# Mutating a nanobody against a Desulfosporosinus DUF3795 protein

The target is a DUF3795 domain-containing protein from Desulfosporosinus, possibly just one domain of it. The site spans helices and loops and mixes aromatic side chains with charged ones.

Target sequence: MEEIAFCGNNCTMCPRYTATVSGDILRLKAVAELWYRLGYRDTIVSTDKIMCYGCPSSSFCRYEIQQCASEKRVNNCGSCKEYPCYLMIKCFEQTQKYAESLKWKCTEKEYRCLEIAFFSKKENLDSANN

Starting nanobody: QVQLVESGGGLVQAGGSLRLSCAASGRTFSIYRMGWFRQAPGKEREIVGAINWIRGYTYYADSVRGRVTISRDYAQNTVYLQMNSLKPEDTAVYYCAASEGPLSDEGDSGNFYDYWGQGTQVTVSS

The predicted pose of the binder on its target:
Amino acid sequence: MEEIAFCGNNCTMCPRYTATVSGDILRLKAVAELWYRLGYRDTIVSTDKIMCYGCPSSSFCRYEIQQCASEKRVNNCGSCKEYPCYLMIKCFEQTQKYAESLKWKCTEKEYRCLEIAFFSKKENLDSANN
Amino acid sequence: QVQLVESGGGLVQAGGSLRLSCAASGRTFSIYRMGWFRQAPGKEREIVGAINWIRGYTYYADSVRGRVTISRDYAQNTVYLQMNSLKPEDTAVYYCAASEGPLSDEGDSGNFYDYWGQGTQVTVSS
Repeated sequence: MEEIAFCGNNCTMCPRYTATVSGDILRLKAVAELWYRLGYRDTIVSTDKIMCYGCPSSSFCRYEIQQCASEKRVNNCGSCKEYPCYLMIKCFEQTQKYAESLKWKCTEKEYRCLEIAFFSKKENLDSANN
Repeated sequence: QVQLVESGGGLVQAGGSLRLSCAASGRTFSIYRMGWFRQAPGKEREIVGAINWIRGYTYYADSVRGRVTISRDYAQNTVYLQMNSLKPEDTAVYYCAASEGPLSDEGDSGNFYDYWGQGTQVTVSS
């Protein structure tokens, strides 16, 4: 089943989520190294800091979108009556900025996974609003 | 443009407390999130914690959780870092940083902050 996070991320293609549910510690270590290479972390973090079980059961999203969606009791931001709100518009803009910067820091295969997982938020949320 | 100026650094004995301030000026309406970072000599810069500028939600790194509090005075465009039970390991230059947009759910790094102060030295003697 495809898991679309509150912000529109696709958990089924997310390296953190998929490595976590696989139970494979080597995949988690590889994701920690990738996140450092991409600049998402300032160090190569331990595997417990890279694990992610998705929005319903995860505390990884401490940057507010999860909290806002939970307070409004929506399944994701695409089903919010304010969608697309100012915060989501800014989130889409910042996502594109980082997607452009990451192109040269990873392989084509890695980028394709990131694109599906993280850089398709608007498309995923627009589909949910259908 | 946003300018950030830290203050409140200095020398303090282990077990003591210190309060850092970061005053923001310029186009402060564009600030979404403020963060505190620190860098000890010969070490990589690390996050101490952050606060959502509008909603007030906070985050603290494990290394300081329970010993620090981040708060803000929205009217004065100032964020504070209250540090208690200070240890010699807390000796570092402390930086204030600000970002204009929501950090992505993957952004837990200084790379996602757009503006930085010049830093204030904190020295914790044993």

Every structure and outcome here is a computed prediction, and no affinity is measured. Numbering runs sequentially along each chain, without an antibody scheme. All mutations are in the binder, and each round is made from and compared with the working design, the best so far.

## Round 1: R to N at position 33, E to K at position 100

Q: How do these charge changes fare?

A: They tie with the working design and are dropped. Binder R33, in CDR1, forms a salt bridge with target E64, which asparagine hardly reaches. Position 100, in CDR3, only grazes target K90 with either charge.

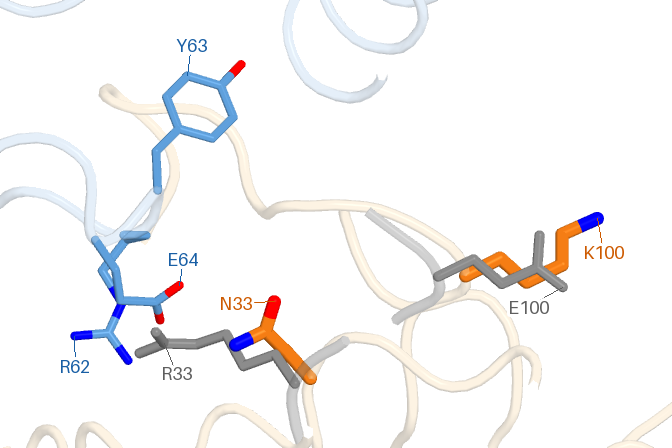
R to N at position 33 and E to K at position 100 (old side chains gray, new orange), with target R62, Y63 and E64 in blue. These views use one predicted model apiece and draw its polar contacts as dashes; the text goes by what most predictions agree on, which may be fewer bonds.

## Round 2: P to L at position 102, S to K at position 109

Q: What do larger side chains do here in CDR3?

A: The variant is far inferior by the score and is discarded. Binder P102 rests against target K90 and C91, its backbone bonding to Q94, while binder S109 hydrogen-bonds to target G39 and D42. The variant has no reliable predicted placement. Lost proline rigidity or a lysine beside target R41 could be responsible.

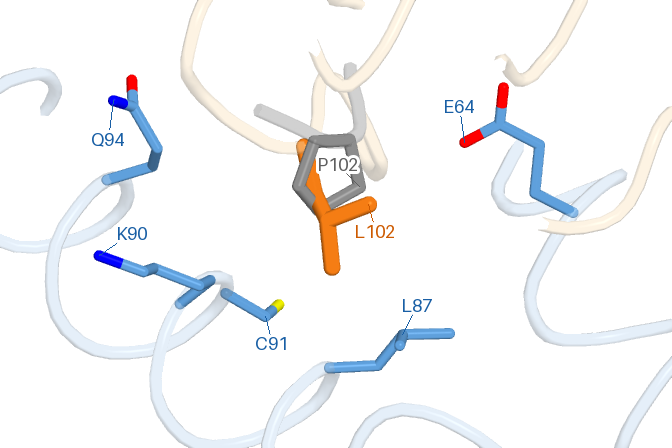
P to L at position 102, with target K90, C91 and Q94.

## Round 3: Y to N at position 57

Q: What happens without this CDR2 ring?

A: The score is about level, and tyrosine stays. Binder Y57 lies against target E64 and Q67 and hydrogen-bonds to E71, whereas asparagine just brushes E64. New packing elsewhere, against target Y36 and Y40, may compensate.

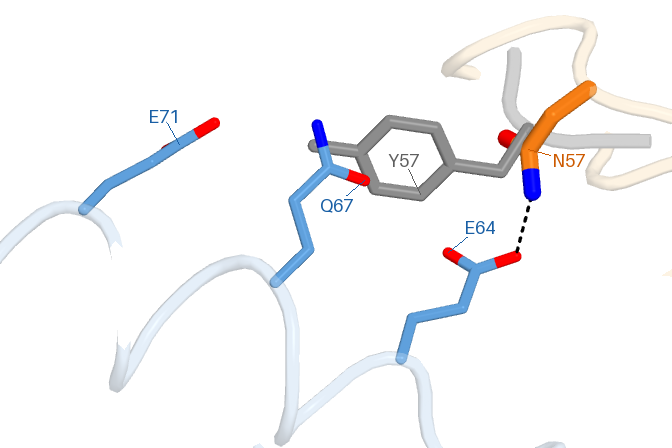
Y to N at position 57, with target E64, Q67 and E71.

## Round 4: L to I at position 103, D to Y at position 105

Q: How does this CDR3 pair compare?

A: It is comparable by the score and is not kept. Isoleucine loosens the packing against target Y63, and tyrosine trades a hydrogen bond to target N9 for contact with C61. Binder E106 also loses its backbone bond to target R41.

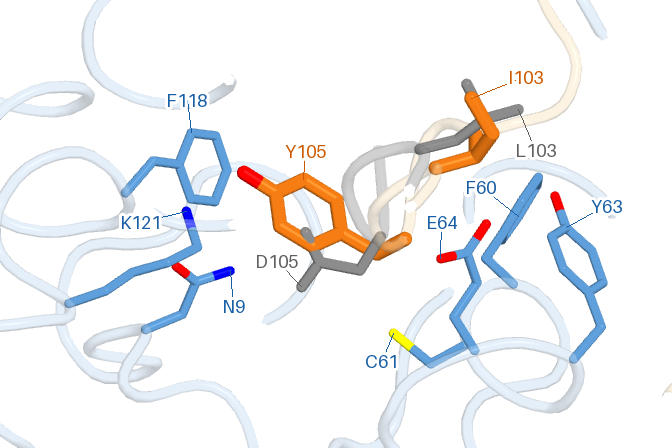
L to I at position 103 and D to Y at position 105, with target N9, C61 and Y63.

## Round 5: Y to W at position 59

Q: What does a bigger ring do in CDR2?

A: The score hardly moves, so tyrosine remains. Tryptophan gives up the packing against target R62 and finds no stable partner. Binder S104 gains contact with target Y98, while binder D114 loses its salt bridge to target K97.

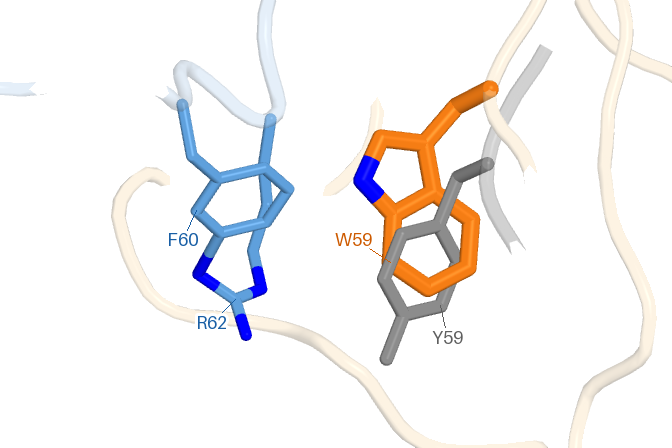
Y to W at position 59, with target F60 and R62.

## Round 6: D to L at position 105

Q: How does a hydrophobic replacement for this acid fare?

A: It scores about the same and is set aside. Leucine touches target C7 instead of bonding to N9. Neighboring binder E106 switches its salt bridge from target R16 to K121 and stops packing against W35, so gains and losses may cancel.

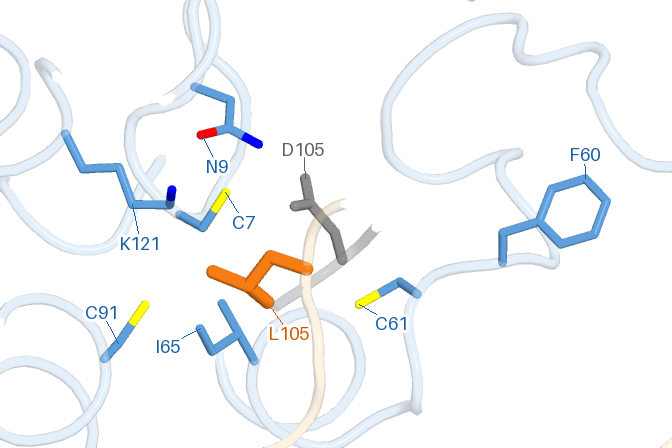
D to L at position 105, with target C7, N9 and K121.

## Round 7: R to F at position 33, G to I at position 110

Q: What comes of these nonpolar substitutions?

A: The result is a near tie, and neither is kept. Phenylalanine forfeits the salt bridge to target E64. Position 110, in CDR3, bonds to target D42 through its backbone, which isoleucine preserves.

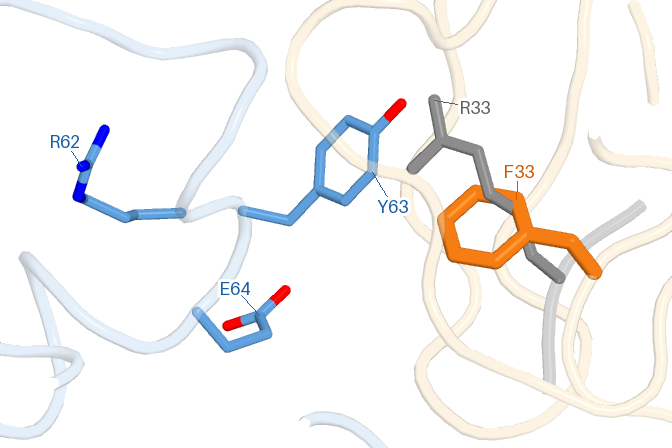
R to F at position 33, with target R62, Y63 and E64.

## Round 8: D to G at position 108, N to G at position 111

Q: How does CDR3 respond to these glycines?

A: By the score the variant is inferior, and it is dropped. Binder D108 pairs backbones with target Y40, lies against R41 and forms a salt bridge with R62. Binder N111 bonds to the backbone of target G39. The variant's placement is uncertain, but glycine removes side chains and may leave the loop too flexible.

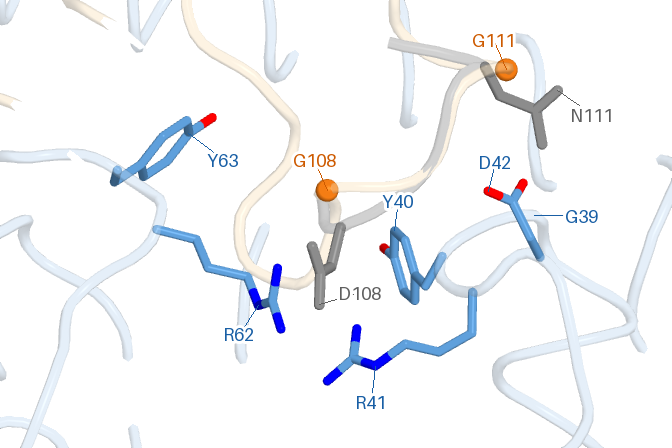
D to G at position 108 and N to G at position 111, with target G39, Y40, R41 and R62.

## Round 9: D to G at position 108, F to I at position 112

Q: What if glycine 108 comes with isoleucine 112?

A: This pair is far inferior by the score and is rejected. Besides the acid, it removes the ring that sits against target Y40 and Y98. The steeper fall than in round 8 hints that binder F112 matters, though that mutation is not isolated and no dependable pose emerges.

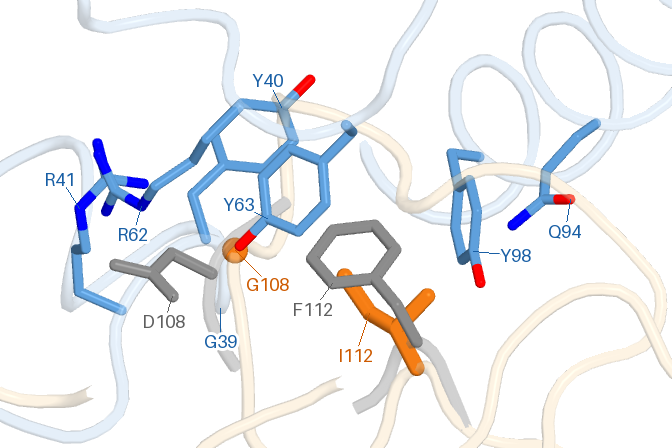
D to G at position 108 and F to I at position 112, laid onto the earlier pose, with target Y40, R62 and Y98.

## Round 10: G to A at position 107, G to L at position 110

Q: What happens when these CDR3 glycines gain side chains?

A: The score is essentially unchanged, and the glycines stay. Alanine, like glycine, only skims target Y40, and leucine keeps the backbone bond to target D42. Binder D114 loses its salt bridge to target K97.

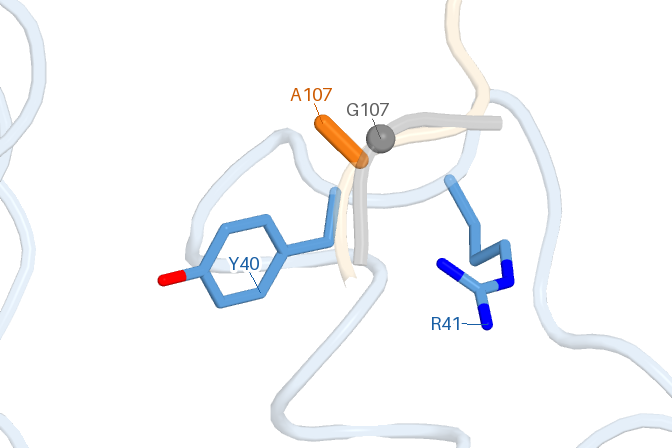
G to A at position 107, with target Y40 and R41.

## Round 11: Y to F at position 59

Q: Does this hydroxyl matter?

A: The variant is level by the score and is not adopted. Either ring packs against target R62, so the hydroxyl seems dispensable here, although binder Y57 loses its hydrogen bond to target E71.

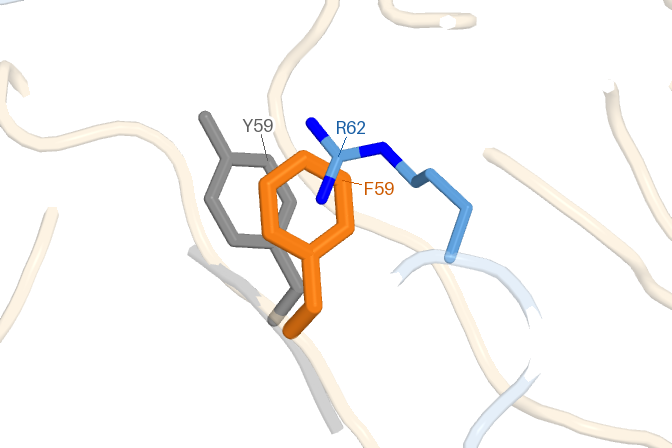
Y to F at position 59, with target R62.

## Round 12: N to L at position 111

Q: How does leucine compare with this CDR3 amide?

A: It is superior by the score and enters the working design. Packing against target G39 replaces a hydrogen bond to its backbone, and binder framework residue E44 gains contact with target Y36. Leucine may suit this spot because it sheds water more cheaply than an amide.

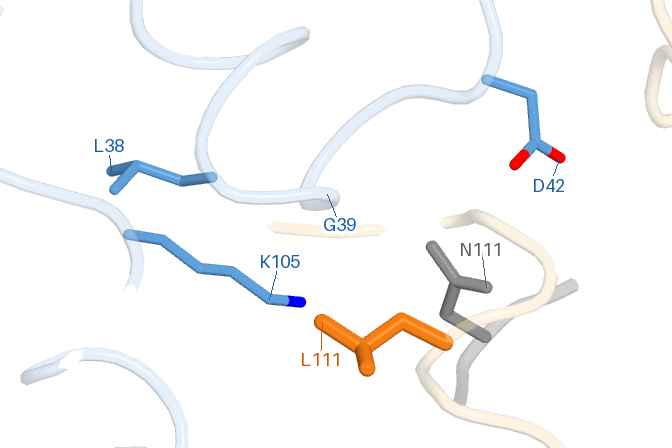
N to L at position 111, with target L38, G39 and D42.

## Round 13: N to V at position 52, G to E at position 107

Q: What do a CDR2 valine and a CDR3 acid do?

A: Together they are superior by the score, and both carry forward. Valine keeps the packing against target E64 without the hydrogen bond. Where glycine offers almost nothing, glutamate hydrogen-bonds to target Q94 and T95, and binder E106 gains packing against target R16. Glutamate's reach plausibly helps, but neither mutation is tested alone.

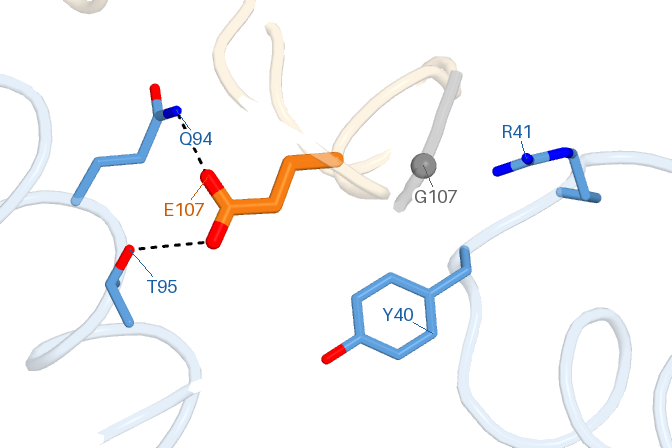
G to E at position 107, with target Y40, Q94 and T95.

## Round 14: E to N at position 107, F to S at position 112

Q: How do smaller polar residues fare here?

A: They are far inferior by the score, so the working design stands. Asparagine settles against target Y40 and Y98, without glutamate's bonds to Q94 and T95. Serine loses the ring's packing against target Y40 and Y98 and merely grazes Q94. Either loss could explain the fall.

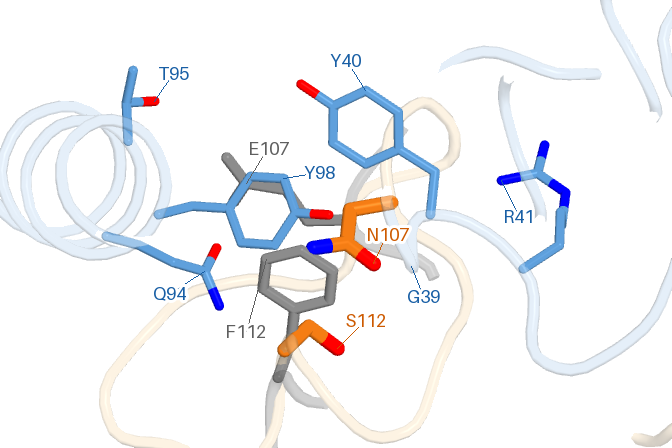
E to N at position 107 and F to S at position 112, with target Y40, Q94, T95 and Y98.

## Round 15: Y to Q at position 57, E to T at position 107

Q: What follows from glutamine and threonine?

A: By the score this variant is far inferior, and it is discarded. Binder Y57, now against target R62, becomes a glutamine with only faint contact. Threonine loses the bonds to target Q94 and T95. Since position 57 tolerates change in round 3, position 107 is the likelier cause, though the background differs.

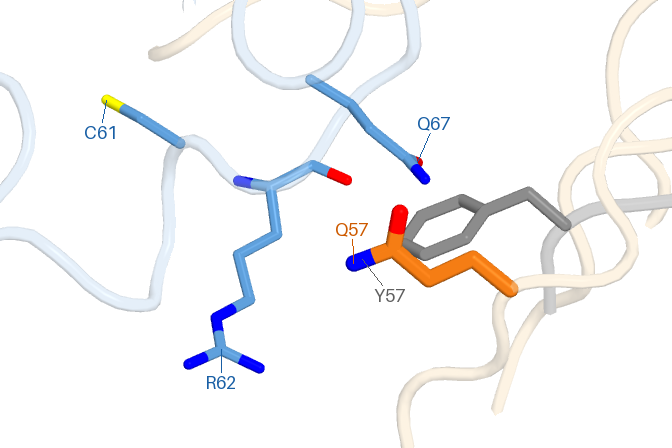
Y to Q at position 57, with target R62 and Q67.

## Round 16: Y to F at position 59, S to N at position 104

Q: How does phenylalanine 59 fare alongside a CDR3 amide?

A: The pair is inferior by the score and is not kept. This time phenylalanine loses contact with target R62. Binder S104 nestles against target C91, whereas asparagine makes a backbone hydrogen bond to target Y63. Space at 104 may be tight, but either mutation could contribute.

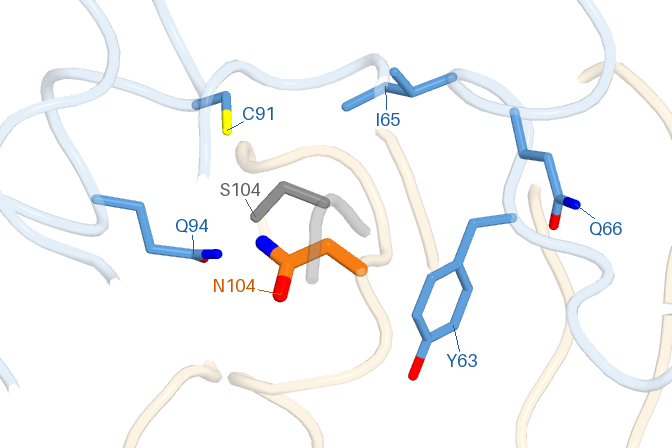
S to N at position 104, with target Y63, I65 and C91.

## Round 17: L to Y at position 103, G to D at position 110

Q: What do an added ring and acid do in CDR3?

A: They prove inferior by the score and are dropped. Binder L103 packs against target Y63 and pairs backbones with E64. Tyrosine instead lies against target Q94, T95, Y98 and K121 in a shifted pose. Aspartate replaces the backbone bond to target D42 with a probably repulsive pairing of acids. Framework contacts with target Y36 and K49 are lost, while CDR1 and CDR2 gain others with Y63 and E64.

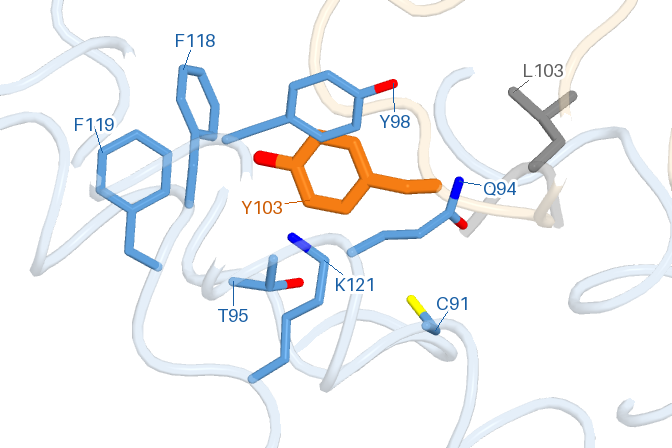
L to Y at position 103, with the old binder laid onto the new pose, beside target Q94, T95, Y98 and K121.

## Round 18: Y to L at position 32, D to E at position 108

Q: How do a CDR1 leucine and a longer acid compare?

A: The combination is superior by the score and is kept. Leucine retains packing against target Y86 and L87 and adds K90. Binder D108 by now only skims its neighbors, whereas glutamate forms salt bridges with target R41 and R62 and hydrogen-bonds to Y63. Binder R33 also gains a bond to target Q94, and binder S109 pairs backbones with target Y40. The extra reach may help, though the two mutations cannot be separated.

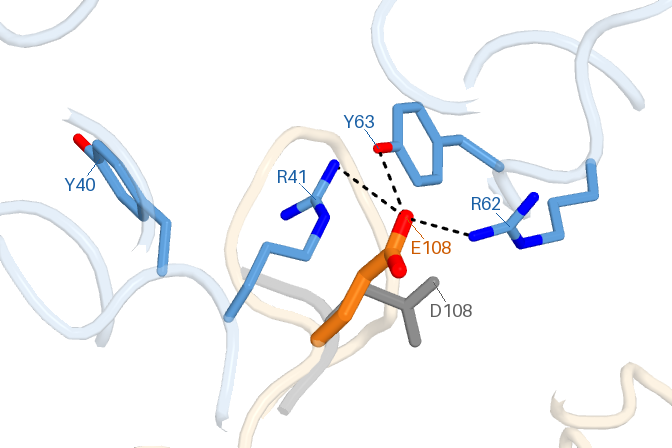
D to E at position 108, with target R41, R62 and Y63.

## The final design

The design from round 18 is the best overall. It is far superior to the start by the score, with a confidently predicted interface, and carries the new residues L32, V52, E107, E108 and L111.

Final sequence: QVQLVESGGGLVQAGGSLRLSCAASGRTFSILRMGWFRQAPGKEREIVGAIVWIRGYTYYADSVRGRVTISRDYAQNTVYLQMNSLKPEDTAVYYCAASEGPLSDEEESGLFYDYWGQGTQVTVSS

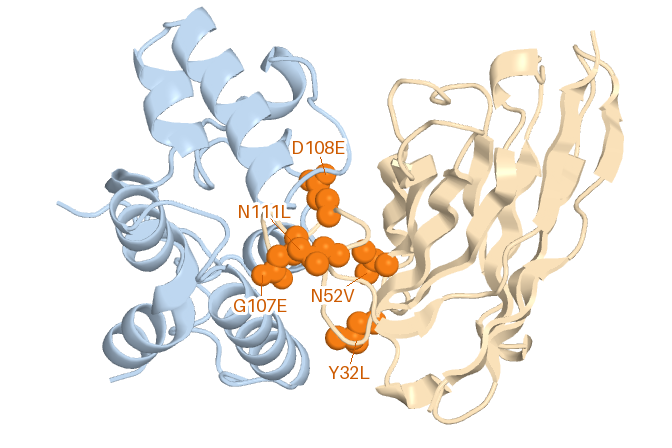
The whole final complex, with the target pale blue, the binder pale orange and side chains that differ from the start as orange spheres.

## What this target wants from a binder

The predictions favor an interface carried by CDR3, with long acids at its center. Binder E106, never mutated, forms salt bridges with target R16 and R41. Binder E107 reaches target Q94 and T95, and binder E108 engages target R41, R62 and Y63.

Around these acids, they favor nonpolar packing: leucine at 111 against target G39 and Y98, and an aromatic ring at 112 against target Y40 and Y98. Binder P102, L103 and the small S104 and S109 appear worth keeping, while L32 and V52 fit the flanks. Only L111 is shown to help on its own, so the other preferences are inferred from contacts and paired mutations.

Binder positions 33, 57, 59 and 105 tolerate the replacements tried in the starting design, and 110 accepts nonpolar bulk. The predictions disfavor variants that shorten E107, put glycine at 108, remove the ring at 112, or place like charges together, as with aspartate at 110 near target D42 and possibly lysine at 109 near target R41.